Mutating a nanobody against a Burkholderia antitoxin protein

The target was the antitoxin Xre/MbcA/ParS-like toxin-binding domain-containing protein from Burkholderia.

Target: MNACRCGACRSDCMIKRLPDDVWNRLVSLVQQMVDESGEPEGFDARKWLCTWLHEEVPSLGWKKPVAYLDTTDGEALVIATLKSLQSGAYR

Starting nanobody, numbered sequentially along the chain: QLQLVESGGGLVQAGGSLRLSCTASGSSKGMGWFRQGPGKEREFVAVIVVDFGFIYYVDSVKGRFTISRDNAKNTLYLQMNSLKSEDTAVYYCAASLGYYNDYEYWGKGTRVTVSS

Nothing was measured in a lab; every structure and effect on binding was predicted by a model.

In trial 1, the binder mutations Tyr56→Thr and Asn101→Leu left predicted stickiness about the same. Thr56 still hydrogen-bonded to the target's backbone, keeping Gln86 and trading Gly88 for Ser87. Leu101 gave up a hydrogen bond to target Tyr90 but rested against Leu85 and Gly88. The exchanges may have balanced out, and the start remained the running best.

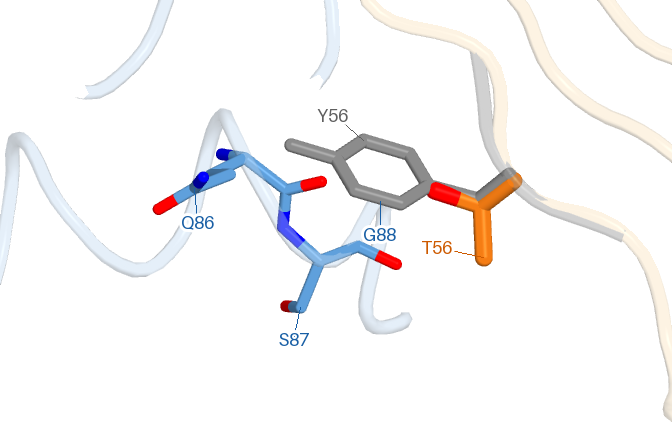
Tyr56→Thr beside target Gln86, Ser87 and Gly88, with the old binder laid onto the new pose (old side chain gray, new orange, target blue). Only one of the repeated predictions is pictured each time, with dashes for its possible hydrogen bonds; some don't hold up in repeat predictions, and the text doesn't count them.

The Phe54→Leu and Tyr99→His variant in trial 2 was predicted to bind less tightly than the running best. Phe54 had nestled among target Met33, Val34, Ser37, Gly38, Leu85 and Gln86, while Tyr99 lay against target Trp48 and Trp52. The variant could not be placed reliably, perhaps because smaller side chains covered these patches poorly.

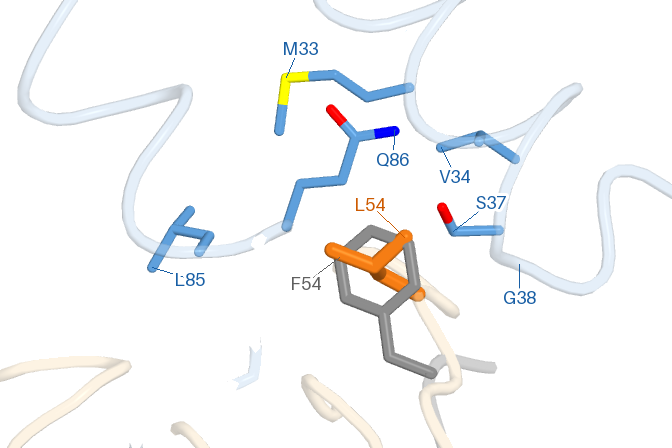
Phe54→Leu near target Met33, Val34 and Leu85.

Trial 3 set Gly53→Arg and Tyr56→Glu against the running best, which kept the predicted advantage. Gly53 had grazed target Ser37, Gly38 and Glu39, and Tyr56 had covered target Gly88. No trustworthy complex emerged; arginine may have crowded the first site, or glutamate may have been a poor substitute for the ring.

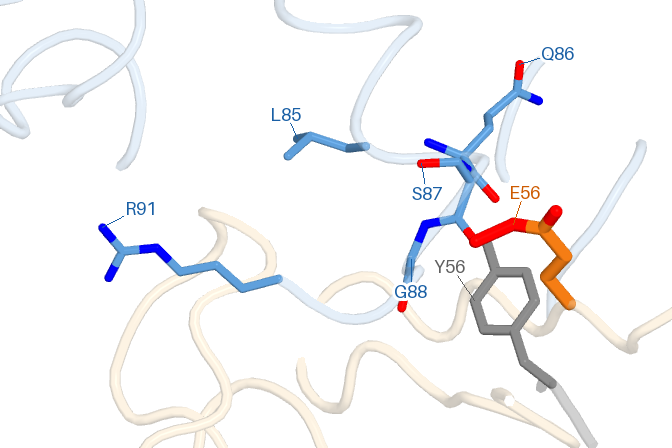
Tyr56→Glu near target Gln86, Gly88 and Arg91.

In trial 4, Lys29→Tyr and Tyr100→Val made the binder less sticky in the model. Lys29 had no consistent partner, but Tyr100 had hydrogen-bonded to target Trp52 and touched Val57, Pro58 and Leu85. With the new arrangement uncertain, valine's short reach and missing hydroxyl were only suspects.

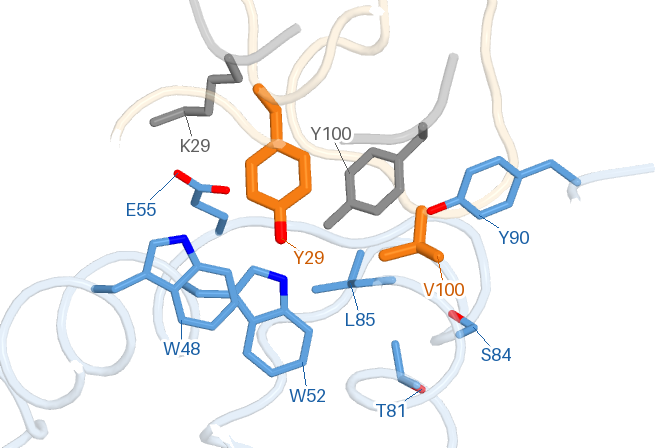
Tyr100→Val and Lys29→Tyr with target Trp52, Glu55 and Leu85.

Trial 5's variant, Phe54→Leu with Tyr99→Ala, was expected to bind more weakly than the running best. Alanine could supply neither Tyr99's aromatic surface nor its side-chain hydrogen bonding at target Trp48. The ring at binder position 54 was gone too, and the model found no convincing fit.

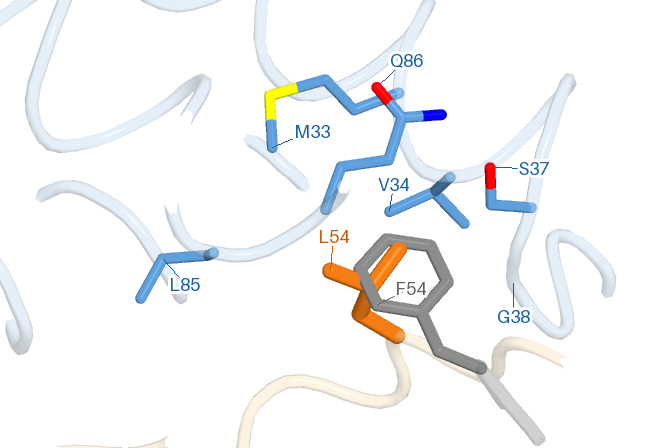
Phe54→Leu among target Met33, Ser37 and Gln86.

Trial 6 compared Phe54→Ser with the running best, and the computed advantage went to the running best. The variant had no dependable placement. This lone mutation suggested that a small polar side chain could not replace a ring against the greasy target residues Met33, Val34 and Leu85.

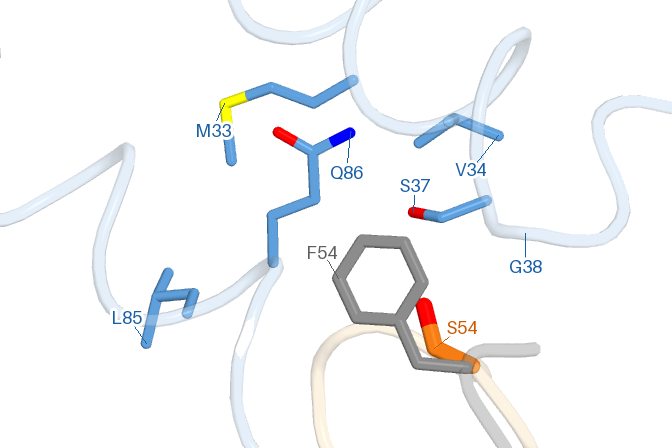
Phe54→Ser near target Met33, Val34 and Leu85.

In trial 7, Tyr99→Trp and Tyr100→Arg lowered predicted stickiness. Each tyrosine had hydrogen-bonded to a target tryptophan, Trp48 and Trp52 respectively. A bulkier ring and a positive charge may have suited that largely nonpolar surface badly, though their contacts could not be established.

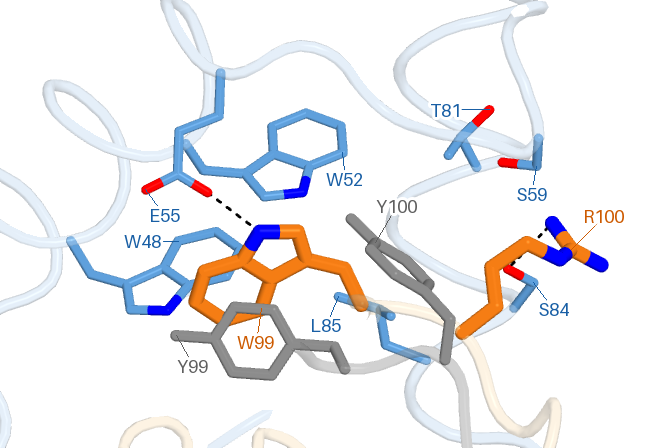
Tyr99→Trp and Tyr100→Arg near target Trp48, Trp52 and Leu85.

The Phe52→Leu variant in trial 8 was predicted to bind more tightly than the running best and took its place. Like phenylalanine, leucine sat against target Val34, Phe43 and Trp48, with a main-chain hydrogen bond to Glu39. Elsewhere, binder Lys29 gained a salt bridge to target Glu55. Since position 52 kept the same partners, the smaller side chain may simply have fitted more comfortably.

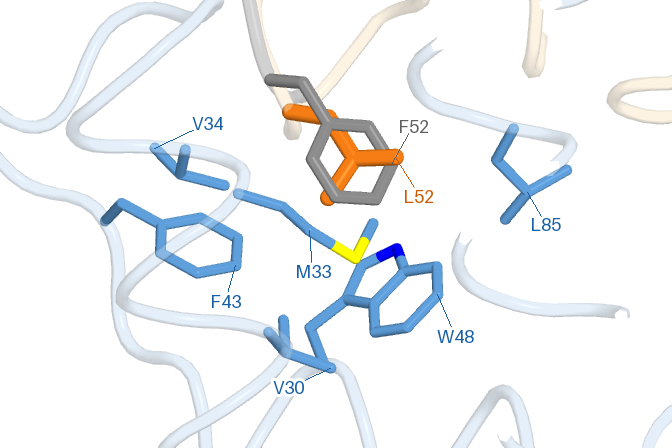
Phe52→Leu beside target Val34, Phe43 and Trp48.

Trial 9 pitted Leu52→Trp against the new running best, which held a large predicted advantage. The model could not settle on a complex. Tryptophan was probably too big for the space by target Val34, Phe43 and Trp48, consistent with leucine outranking phenylalanine.

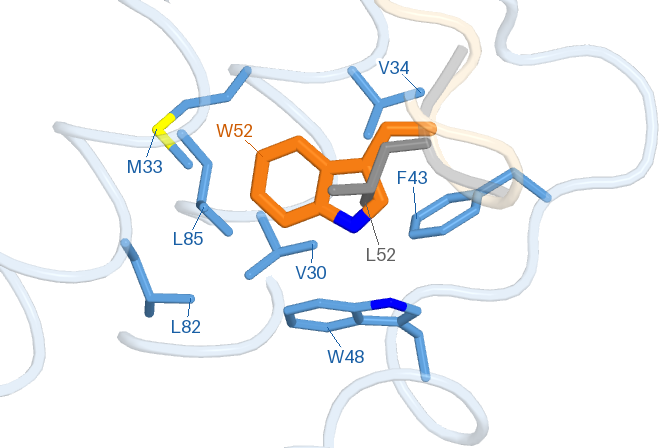
Leu52→Trp beside target Val34, Phe43 and Trp48.

In trial 10, Gly53→His and Tyr99→Arg rendered the binder far less sticky in the model. Histidine added bulk where glycine had skimmed target Ser37 through Glu39, and arginine replaced a ring lying on target Trp48, Trp52 and Leu85. Either could have been responsible, and no reliable structure emerged.

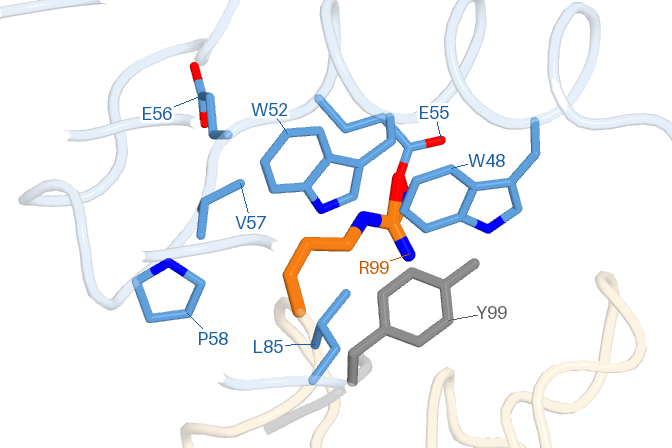
Tyr99→Arg near target Trp48, Trp52 and Leu85.

Trial 11's variant, Phe54→Leu alone, was predicted to bind far less tightly than the running best. Its position on the target was uncertain. Being hydrophobic was apparently not enough here: phenylalanine's broad, flat ring may have been needed to span target Met33, Gly38 and Leu85.

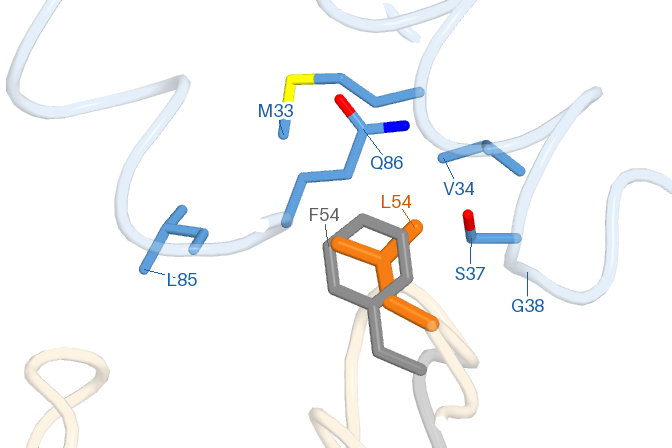
Phe54→Leu with target Met33, Gly38 and Leu85.

Trial 12 matched Phe54→Tyr against the running best, and the prediction strongly favored the running best. Tyrosine added only a hydroxyl, yet the binder no longer docked convincingly. The site around target Met33, Val34 and Leu85 may have lacked room or a partner for that polar tip.

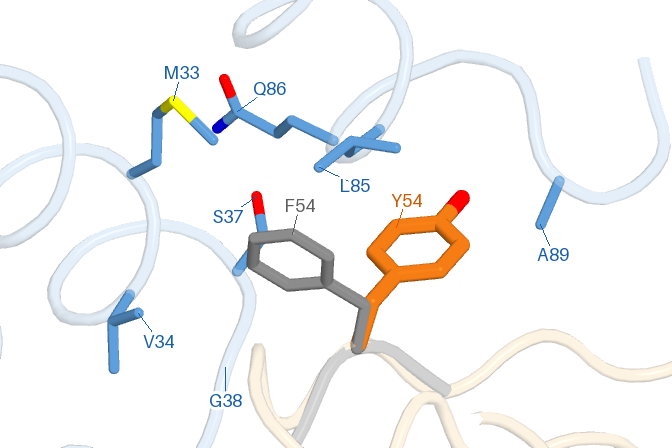
Phe54→Tyr near target Met33, Val34 and Leu85, with the variant laid onto the earlier pose.

In trial 13, Ile55→Lys and Asn101→Asp made the binder far stickier in the model. Ile55 had only brushed target Ser37, whereas positively charged Lys55 formed a salt bridge with target Glu39. Asn101, which by then hydrogen-bonded to the backbone of target Ala89, became an aspartate with no lasting contact.

Binder Leu52 also reached target Leu85, while Tyr100 settled against target Trp52 and hydrogen-bonded to the Thr81 backbone. The binder's Lys29 salt bridge disappeared, as did contacts from its Phe44 and Tyr103 to target Tyr90. The new charge pair plausibly helped, but neither mutation was tested alone. Both were carried forward.

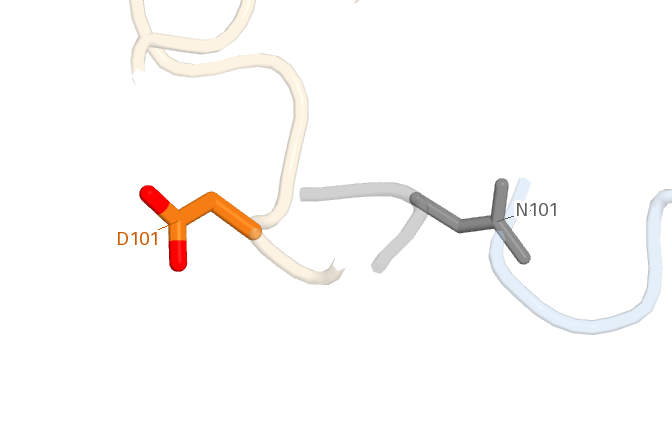
Asn101→Asp, with the old binder laid onto the new pose and no target residue near enough to draw.

The Gly30→Arg and Glu104→Gly variant in trial 14 was computed to bind more tightly than the running best. Where glycine had made no regular contact, the long arginine leaned on target Tyr90 and hydrogen-bonded to the backbones of Tyr90 and Arg91. Binder Tyr103 also met target Arg91, while position 104 had no stable partner before or after. A better grip on the target's tail may explain the gain, though removing glutamate could also have mattered. Both mutations joined the running best.

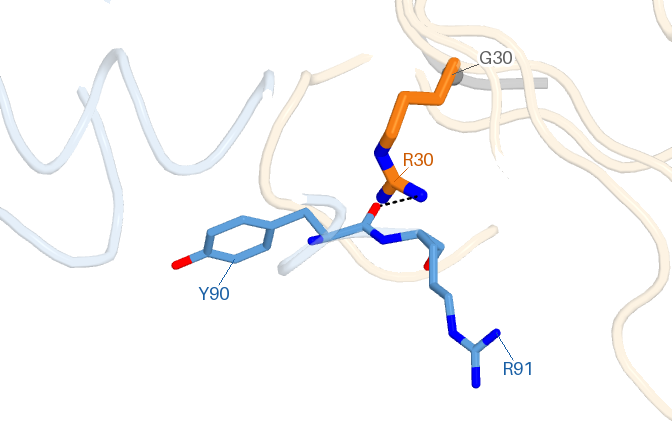
Gly30→Arg beside target Tyr90 and Arg91.

Trial 15 weighed Phe54→Asn and Asp101→Glu against the running best, which came out far ahead in predicted binding. Asn54 hydrogen-bonded to target Ser37 and the Met33 backbone but lost the ring's packing against Met33, Val34, Leu85 and Gln86. Glu101 pressed on target Trp62, which aspartate had scarcely reached. Binder Lys55 gained a main-chain bond to target Ser37, and binder Phe44 left target Arg91. The added polar contacts seemingly could not repay the lost hydrophobic ones.

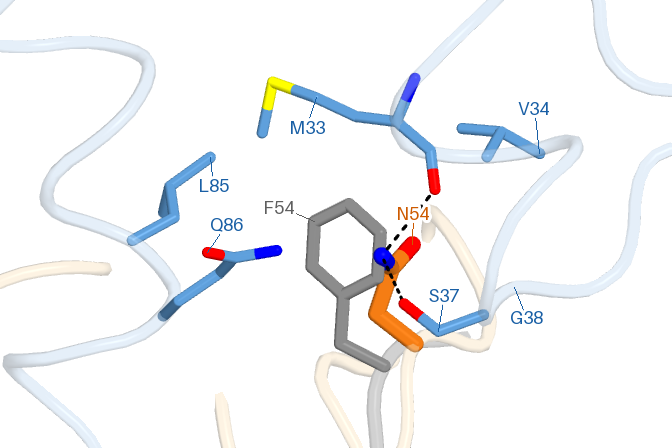
Phe54→Asn near target Met33, Ser37 and Gly38.

In trial 16, Lys29→Thr and Arg30→Pro sharply reduced predicted stickiness. Lys29 had only a glancing contact with target Glu55, but Arg30 had held target Tyr90 and Arg91. Proline could not donate those hydrogen bonds and may have distorted the binder's backbone, though the variant's structure was too uncertain to tell.

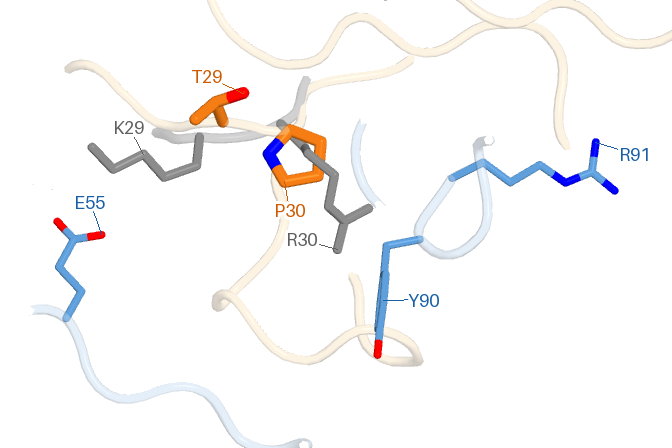
Arg30→Pro and Lys29→Thr near target Glu55, Tyr90 and Arg91, with the variant laid onto the earlier pose.

Trial 17's variant, Gly53→Gln with Phe54→Arg, was expected to bind far more weakly than the running best. It yielded no credible placement. Added bulk beside target Gly38, a charge where the ring had met target Met33, Val34 and Leu85, or both could have disrupted the fit.

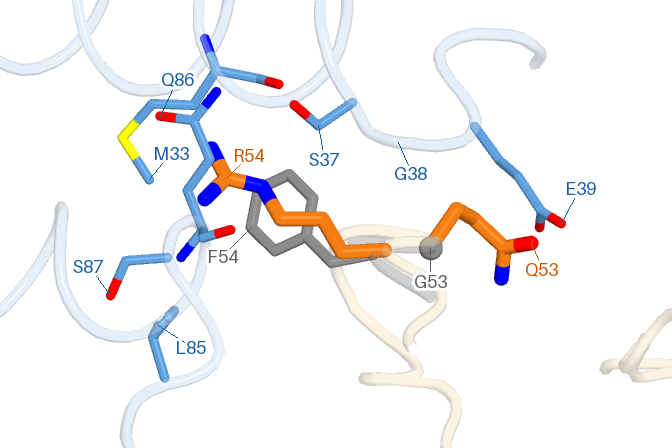
Phe54→Arg and Gly53→Gln near target Met33, Gly38 and Leu85, with the variant laid onto the earlier pose.

The overall best came from trial 14 and carried Gly30→Arg, Phe52→Leu, Ile55→Lys, Asn101→Asp and Glu104→Gly. It was predicted to bind far better than the start, with a confidently modelled interface.

Final sequence: QLQLVESGGGLVQAGGSLRLSCTASGSSKRMGWFRQGPGKEREFVAVIVVDLGFKYYVDSVKGRFTISRDNAKNTLYLQMNSLKSEDTAVYYCAASLGYYDDYGYWGKGTRVTVSS

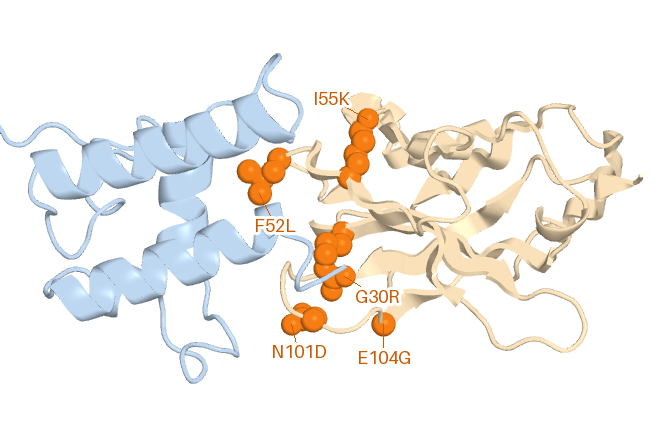
The final complex, with the target pale blue, the binder pale orange and side chains that differ from the start as orange spheres.

Against this target, the predictions favored a closely fitted hydrophobic core. Binder position 52 did best with a medium-sized leucine against target Val34, Phe43 and Trp48, while position 54 needed phenylalanine against target Met33, Val34 and Leu85. Tyrosines at binder positions 99 and 100 offered both packing and hydrogen bonds to target Trp48 and Trp52. Around that core, the favored designs had long, positive side chains, Lys55 for target Glu39 and Arg30 for target Tyr90 and Arg91, although each arrived with a second mutation.

The predictions argued against larger rings at binder position 52 and every replacement tried for Phe54, even tyrosine. On the less direct evidence of paired mutations, they also discouraged bulk in place of Gly53, proline at position 30, and giving up Tyr99 or Tyr100.